The starting design is an antibody Fv set against a ferredoxin from Nanoarchaeota. Its structures are modeled, so every effect on binding described here is a computed prediction rather than a measurement.

Target sequence: MSKYFIDIDYNKCINCLACYLIDKDDFDIVNNRIKIKNRFISDDKSINNVKKASEACPVNAIYYEEIS

Starting design: VH: EVQLQQSGPELVKPGASVKMSCKASGYDFLLFAMHWNKQSHGKSLEWIGYILALLGITGYNHKFKGKATLTVDKSSSTAYMDVRTLTSEDSAVYYCGRMGPPYSNYWGQGTTLTVSS VL: DVLMTQTPLSLPVSLGDQASISCRSSQTLLRGLHRRNLEWYLQKPGQSPKLLIYKVKNSYSGVPDRFSGSGSGTDFTLKISRVEAEDLGVYYCFQTLSKEWTFGGGTKLEIK

The two are predicted to dock like this:
């Protein structure tokens, strides 16, 4: 079963919310700040959406890694 | 297919300004930041900054603050860079590109700027 | 600023040789277990730069398997196992650790 760990480097993040606008299922806005809903995901839709959100991040602050 | 078409070469005098363009197609222009890079003849690349069109958010390398200004026209999917108070040190090829995560790496063909007395 | 130092500046090779290009950063480009902030680009003559390697060691789409990246902390290496004519050009390392991204000075891979 493929499982991914999702991470945001808040030292890089500029809180532009692009990742939320691309992938509302996996990112939240809490007190006007971006937050990961679930740090561990395994469904194909979420994995693909997180990858797209990471590609869109202007500061490369979103990381994901497959966990074996 | 993603395409980034940059404006043609510019020959300008010192002290002037120049505005170059980068027209994007084949992707959602609003959601993916446009980055700009400078390459002086025979030298390495320098990252200038980015603009995220949806929110009009920019970030600049401190070396280019006040020198370069990044804007967009959302209706034409076109990014612009304005370089002001030109000197010979501004002579370079300037690239627009998508440079975020490694799955979306696309560069324009470059715009050559020559600043000459 | 995160300074990126490449060596050598010029690397003459014969076709079929192994080539090794080094990049050193002034700060660690690893932040935590998963945050690897180093890329390699190739700029062939007359072309814009093209991504080869991201996250230190991951090949970008369409990149031949003769290219490999390695390293950790501040010391990184790009290796080409068998140099081909299409591999000639200038190689750049590139850091995405900081808010202001920087390239290395470049390494020109050229025929002896």
């Amino acid at each position: 079963m493929s499982k991914y760990f999702i991470d945001i480097d808040y030292n890089k993040c500029i809180n532009c919310l692009a990742c939320y606008l691309i992938d509302k299922d996996d990112f939240d806005i809490v007190n006007n700040r971006i937050k990961i809903k679930n740090r561990f995901i395994s469904d194909d839709k979420s994995i693909n959406n997180v990858k797209k959100a990471s590609e869109a991040c202007p500061v490369n602050a979103i990381y994901y890694e497959e966990i074996s | 297919e993603v395409q980034l078409q940059q404006s043609g070469p510019e020959l300008v005098k010192p002290g002037a300004s120049v505005k170059m363009s980068c027209k994007a197609s084949g992707y959602d222009f609003l959601l993916f930041a446009m980055h700009w890079n400078k390459q002086s003849h025979g030298k390495s690349l320098e990252w200038i900054g980015y603009i995220l069109a949806l929110l009009g958010i920019t970030g600049y390398n401190h070396k280019f603050k006040g020198k370069a200004t990044l804007t967009v026209d959302k209706s034409s999917s076109t990014a612009y860079m304005d370089v002001r108070t030109l000197t010979s040190e501004d002579s370079a090829v300037y690239y627009c590109g998508r440079m975020g995560p490694p799955y979306s790496n696309y560069w324009g063909q470059g715009t050559t700027l020559t600043v000459s007395s | 600023d995160v300074l990126m130092t490449q060596t050598p500046l010029s690397l003459p090779v014969s076709l079929g040789d192994q080539a090794s290009i080094s990049c050193r950063s002034s700060q660690t480009l690893l932040r935590g277990l998963h945050r690897r902030n180093l890329e390699w680009y190739l700029q062939k003559p007359g072309q814009s730069p093209k991504l080869l390697i991201y996250k230190v060691k991951n090949s970008y789409s369409g990149v031949p398997d003769r290219f490999s990246g390695s390293g950790s902390g501040t010391d990184f290496t790009l290796k080409i196992s068998r140099v081909e004519a299409e591999d000639l050009g200038v190689y750049y390392c590139f850091q995405t650790l900081s808010k202001e991204w920087t390239f290395g000075g470049g390494t020109k891979l050229e025929i002896k």

Numbering runs sequentially along each chain, not by an antibody scheme. The heavy-chain loops cover a largely nonpolar target patch around Cys16, Ile22, Pro58 and Val59, and reach Glu55 on a target helix. Light-chain CDR-L1 pairs its arginines with target Asp7, Asp9 and Glu65, while light-chain Trp101 rests on target Val59 and Asn60. This design is the current lead until a candidate outranks it.

The first candidate changes heavy-chain leucine 52 to glutamate, leucine 54 to valine and proline 101 to histidine. Leu52 lies against target Cys16, Leu54 grazes target Leu21, and Pro101 brushes target Ser54 and Asn60. It ranks far worse, and no reliable pose emerges. Burying a charge beside the nonpolar patch is a plausible cost, but the substitutions cannot be judged separately.

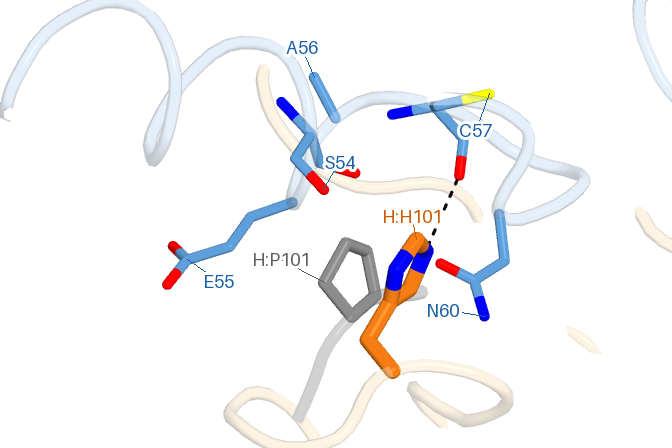
Heavy-chain proline 101 to histidine, with the old side chain gray, the new one orange, and target Ser54, Glu55 and Asn60 among the residues in blue. Only one of the repeated predictions is pictured each time, with dashes for its possible hydrogen bonds; the text follows the consensus of the predictions, so the two can differ.

The next candidate changes heavy-chain leucine 55 to glutamine, light-chain arginine 31 to lysine and light-chain arginine 35 to leucine. Leu55 touches target Cys16, both arginines form salt bridges with target Asp9, and Arg35 also engages target Asp7, Ile8 and Tyr63. Predicted binding is far worse. Gln55 hydrogen-bonds to the target Cys16 backbone, but neither new light-chain residue holds a steady contact. Losing both arginines together may hurt, as may adding polarity at heavy-chain position 55.

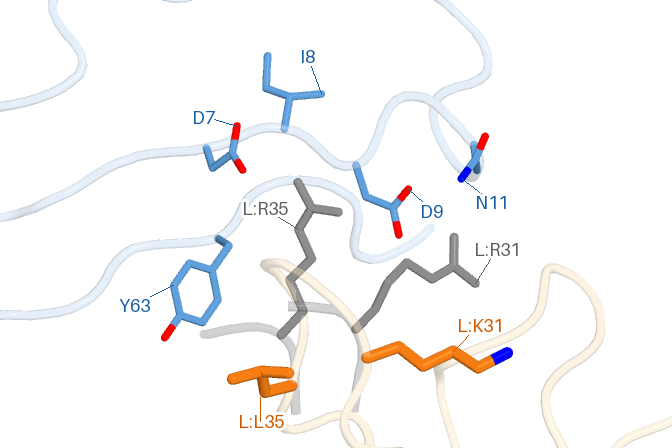
Light-chain arginine 35 to leucine and arginine 31 to lysine, with target Asp7, Asp9 and Tyr63.

Heavy-chain tyrosine 103 to methionine comes with light-chain arginine 35 to lysine and arginine 36 to tyrosine. The old residues meet target Glu55, the Asp7 and Asp9 pair, and Glu65, respectively. This candidate ranks about the same and is set aside. Met103 still covers target Glu55 and Lys35 keeps the bridge to target Asp7, while Tyr36 only skims target Tyr63. The bridge from light-chain Arg36 appears dispensable here.

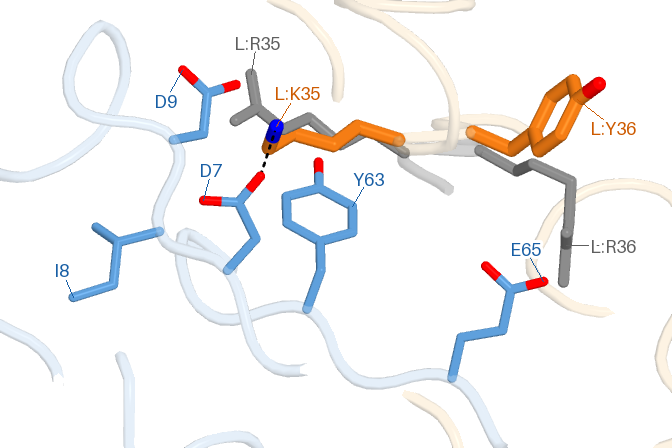
Light-chain arginine 35 to lysine and arginine 36 to tyrosine, with target Asp7, Asp9, Tyr63 and Glu65.

Light-chain arginine 35 to proline, on its own, replaces the side chain bridging target Asp7 and Asp9. The ranking is essentially unchanged. Pro35 makes no lasting contact, but light-chain Arg36 picks up target Asp7 and Tyr63. A neighboring arginine can apparently cover the loss, so a residue rich in contacts need not be essential.

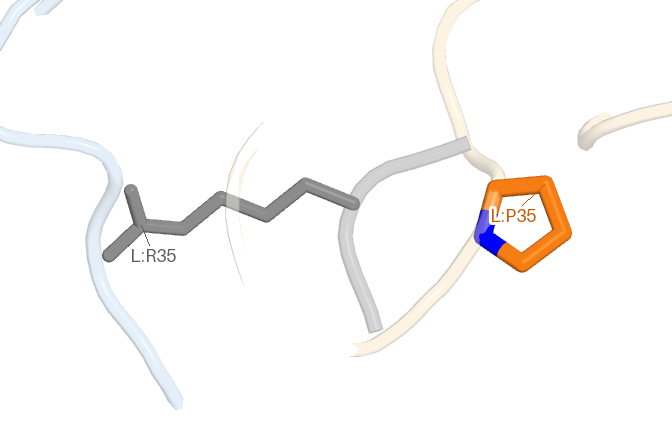
Light-chain arginine 35 to proline, with the old binder overlaid on the new pose and no target residue near enough to draw.

Another candidate changes heavy-chain phenylalanine 32 to serine, alanine 33 to phenylalanine and tyrosine 103 to glycine. Phe32 covers target Lys52, Glu55 and Ala56, Ala33 meets target Pro58, and Tyr103 touches target Glu55. It ranks far worse and cannot be placed on the target with confidence. Stripping two rings from the helix contact, or crowding target Pro58, could be responsible.

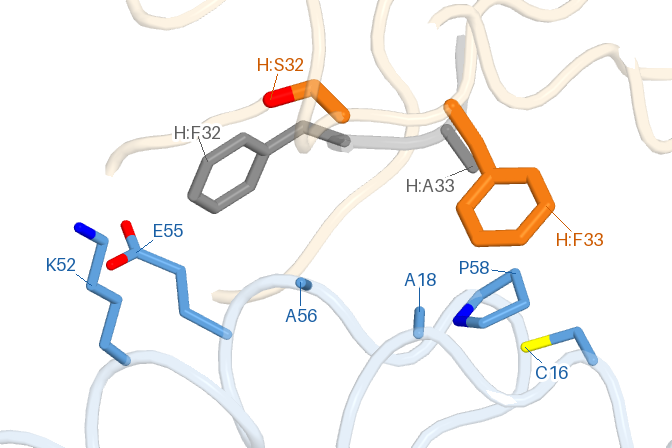
Heavy-chain alanine 33 to phenylalanine and phenylalanine 32 to serine, with target Lys52, Glu55, Ala56 and Pro58.

In CDR-L2, light-chain lysine 55 to tryptophan replaces a hydrogen-bond donor to the target Tyr64 backbone. The candidate is predicted to bind about as well as the current lead and is not kept. The new ring lies against target Tyr63 and Tyr64, while light-chain Arg35 loses its bonds to target Asp7 and Ile8. Added packing and lost polar contacts may cancel.

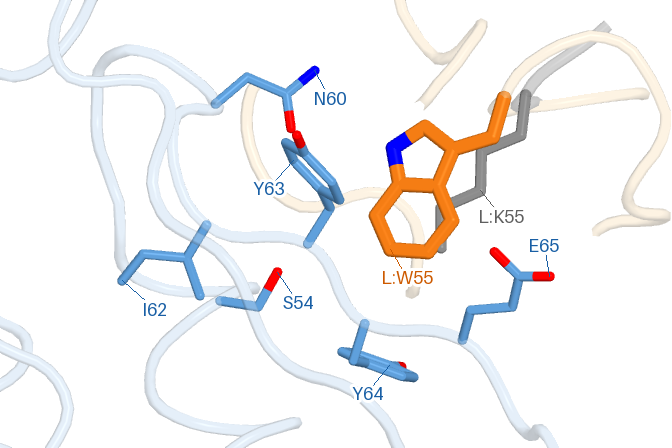
Light-chain lysine 55 to tryptophan, with target Tyr63, Tyr64 and Glu65.

Heavy-chain isoleucine 57 to valine shortens a CDR-H2 side chain resting on target Cys16. The candidate ranks level, so isoleucine stays. Val57 only grazes target Ile14, which suggests that the original contact contributes little.

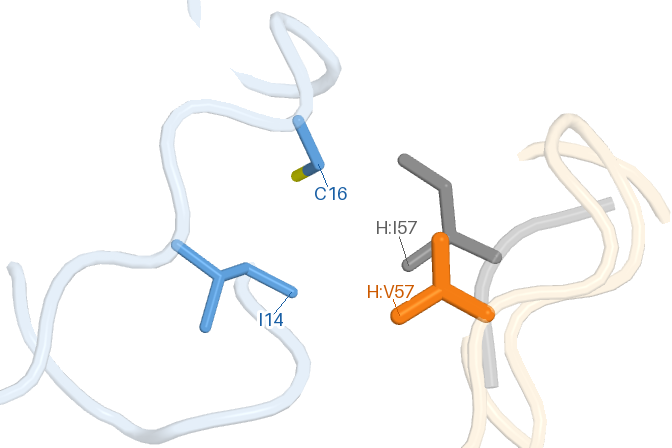
Heavy-chain isoleucine 57 to valine, with target Ile14 and Cys16.

Heavy-chain phenylalanine 32 to tyrosine adds a hydroxyl to the CDR-H1 ring lying over target Lys52, Glu55 and Ala56. This candidate ranks better and becomes the current lead. Tyr32 rests on target Glu55 and hydrogen-bonds to it, while heavy-chain Ser104 gives up its own bond there and light-chain His34 gains one to target Glu65. A ring that can also donate a hydrogen bond probably suits this acidic spot.

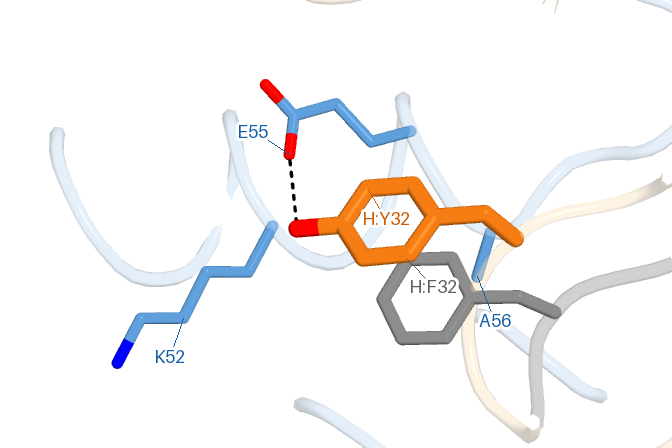
Heavy-chain phenylalanine 32 to tyrosine, with target Lys52, Glu55 and Ala56.

With Tyr32 in place, heavy-chain isoleucine 57 to valine is combined with light-chain arginine 35 to serine and tryptophan 101 to phenylalanine. Ile57 touches target Cys16, Arg35 bridges target Asp7 and Asp9, and Trp101 covers target Val59 and Asn60. The combination is predicted to bind far worse. Ser35 hydrogen-bonds to target Asp9 and Tyr63, but Val57 and Phe101 make only glancing contact. Since the other two positions tolerate single substitutions in the starting design, the smaller ring at light-chain position 101 is the main suspect.

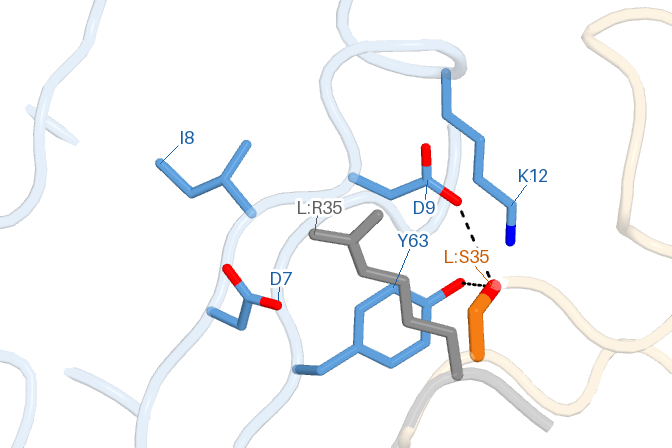
Light-chain arginine 35 to serine, with target Asp7, Asp9 and Tyr63.

In CDR-H3, heavy-chain proline 101 to histidine and tyrosine 103 to arginine accompany light-chain histidine 34 to phenylalanine. In the current lead, Pro101 meets target Ser54 and Glu55, Tyr103 touches target Tyr64, and His34 contacts target Phe5 and Glu65. The candidate ranks better, and all three substitutions carry forward. His101 hydrogen-bonds to target Ser54 and the Glu55 backbone, both Arg103 and heavy-chain Arg98 form salt bridges with target Glu55, and Phe34 spreads over target Phe5, Glu65 and Ile67. Fuller pairing of Glu55 is a likely contributor, though no substitution is isolated. His101 also appears in the first candidate, which hints that the trouble there lies in CDR-H2.

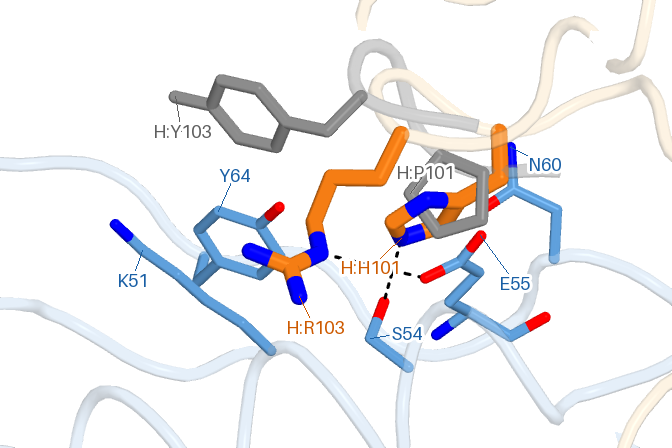
Heavy-chain proline 101 to histidine and tyrosine 103 to arginine, with target Lys51, Ser54, Glu55 and Tyr64.

Next come heavy-chain alanine 33 to proline, heavy-chain leucine 55 to valine and light-chain arginine 31 to tyrosine. Ala33 touches target Pro58, Leu55 covers target Cys16 and Ala18, and Arg31 bridges target Asp9. Predicted to bind better, this candidate takes over as the current lead. Pro33 reaches target Ala56 as well as Pro58, Val55 keeps both contacts, and heavy-chain Leu54 settles onto target Ala18 and Ile22. Tyr31 finds no stable partner, so a closer nonpolar fit may outweigh the lost salt bridge.

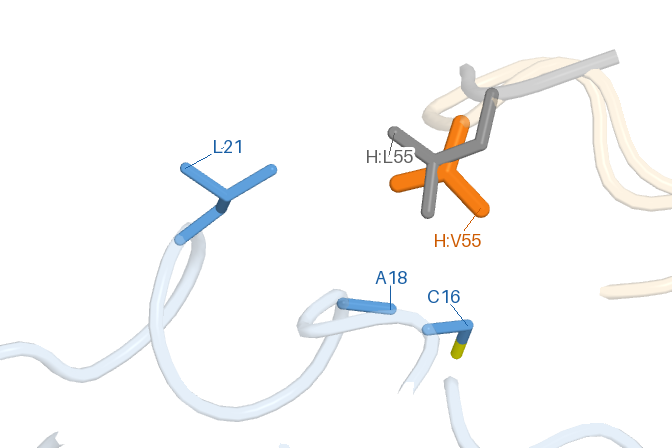
Heavy-chain leucine 55 to valine, with target Cys16, Ala18 and Leu21.

A light-chain candidate changes asparagine 37 to tryptophan, threonine 96 to tyrosine and tryptophan 101 to histidine. Asn37 hydrogen-bonds to target Lys12 and Tyr63, the Thr96 backbone bonds to target Lys12, and Trp101 spans target Pro58 to Asn60. It ranks far worse. Trp37 loses both hydrogen bonds and joins Tyr96 against target Asn60, light-chain His101 scarcely reaches the target, and several CDR-H3 bonds disappear. Crowding near target Asn60 and losing the original tryptophan may both matter.

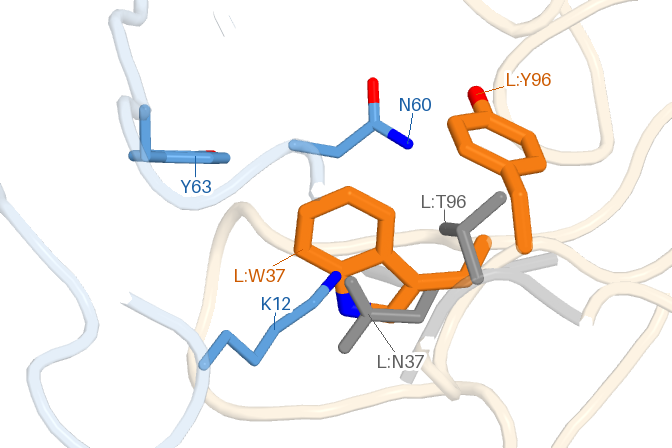
Light-chain asparagine 37 to tryptophan and threonine 96 to tyrosine, with target Lys12, Asn60 and Tyr63.

Heavy-chain valine 55 to tyrosine and arginine 98 to lysine are paired with light-chain threonine 96 to serine. Val55 sits on target Cys16 and Ala18, Arg98 bridges target Glu55, and the Thr96 backbone holds target Lys12. The result is predicted to bind far worse. Tyr55 shifts to target Leu21, heavy-chain Leu52 and Leu54 lose packing, and Lys98 drops the salt bridge, whereas Ser96 keeps its bond and adds one to target Asn60. The large ring may pry CDR-H2 away, and lysine may lack arginine's reach.

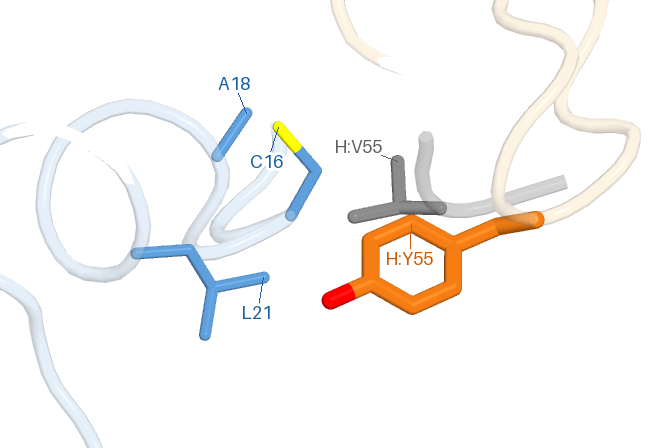
Heavy-chain valine 55 to tyrosine, with target Cys16, Ala18 and Leu21.

The following candidate changes heavy-chain tyrosine 32 to histidine, histidine 101 to glutamine and arginine 103 to glutamate. All three old residues contact target Glu55, and His101 also bonds to target Ser54. It ranks about the same, and the current lead stands. His32 stays against target Glu55, Gln101 hydrogen-bonds to target Ser54 and the Cys57 backbone, and Glu103 bonds to target Tyr64. This region seems to accept more than one polar arrangement, even with a charge reversed.

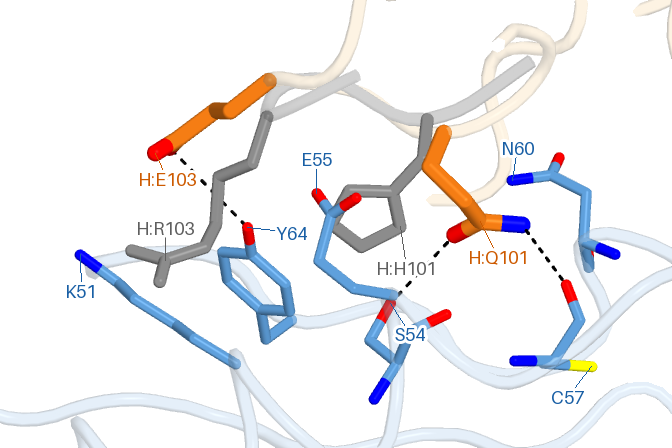
Heavy-chain histidine 101 to glutamine and arginine 103 to glutamate, with target Ser54, Glu55, Cys57 and Tyr64.

Heavy-chain proline 33 to arginine and isoleucine 57 to leucine come with light-chain tryptophan 101 to phenylalanine. Pro33 touches target Ala56 and Pro58, Ile57 meets target Cys16, and Trp101 covers target Pro58 to Asn60. The candidate ranks far worse. Arg33 hydrogen-bonds to target Asn60 and the Glu55 and Cys57 backbones, and Leu57 extends its packing, but Phe101 again makes only faint contact. The new bonds may not repay the cost of burying an arginine or shrinking the tryptophan.

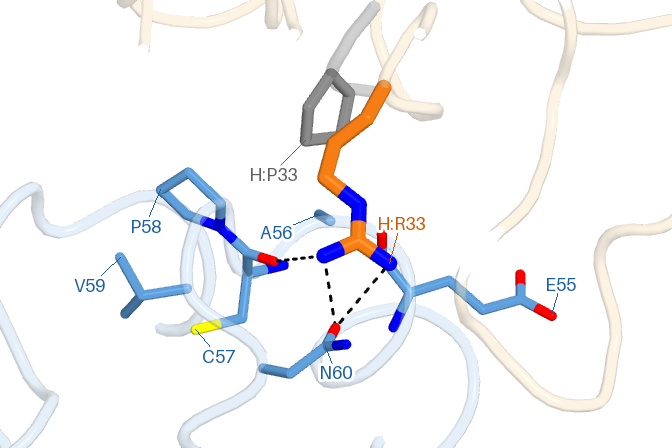
Heavy-chain proline 33 to arginine, with target Glu55, Cys57, Pro58 and Asn60.

The best design overall carries heavy-chain Tyr32, Pro33, Val55, His101 and Arg103 with light-chain Tyr31 and Phe34. It ranks far better than the starting design, and its interface is modeled with confidence.

Final design: VH: EVQLQQSGPELVKPGASVKMSCKASGYDFLLYPMHWNKQSHGKSLEWIGYILALVGITGYNHKFKGKATLTVDKSSSTAYMDVRTLTSEDSAVYYCGRMGHPRSNYWGQGTTLTVSS VL: DVLMTQTPLSLPVSLGDQASISCRSSQTLLYGLFRRNLEWYLQKPGQSPKLLIYKVKNSYSGVPDRFSGSGSGTDFTLKISRVEAEDLGVYYCFQTLSKEWTFGGGTKLEIK

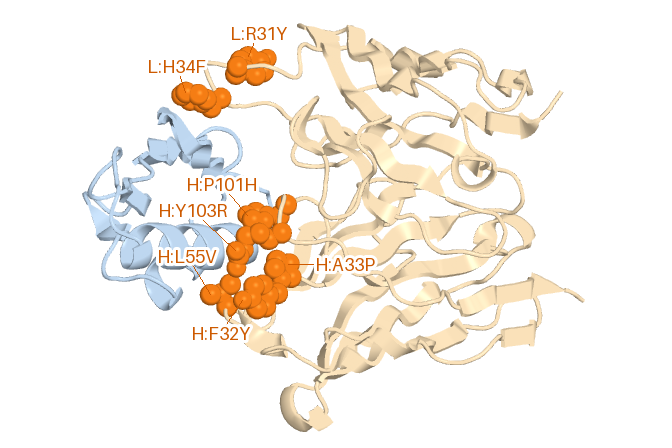
The whole final complex, with the target pale blue, the binder pale orange and the side chains that differ from the start as orange spheres.

Over the target's nonpolar patch, the predictions favor compact, nonpolar heavy-chain residues: proline at 33, valine at 55 and leucines at 52 and 54. Around target Ser54 and Glu55, they favor heavy-chain Tyr32, Arg98 and a hydrogen-bonding side chain at 101, with more freedom at 103. They also favor keeping light-chain Trp101 across target Pro58 to Asn60, light-chain Asn37 beside target Lys12 and Tyr63, and some positive charge in CDR-L1 facing the target's acidic residues, although no single arginine there appears essential.

The warnings come from combined substitutions, so each is an inference. The predictions disfavor a charge at heavy-chain position 52, bulk at heavy-chain 33, a polar or aromatic side chain at heavy-chain 55, losing light-chain Arg31 and Arg35 together, and a smaller ring in place of light-chain Trp101.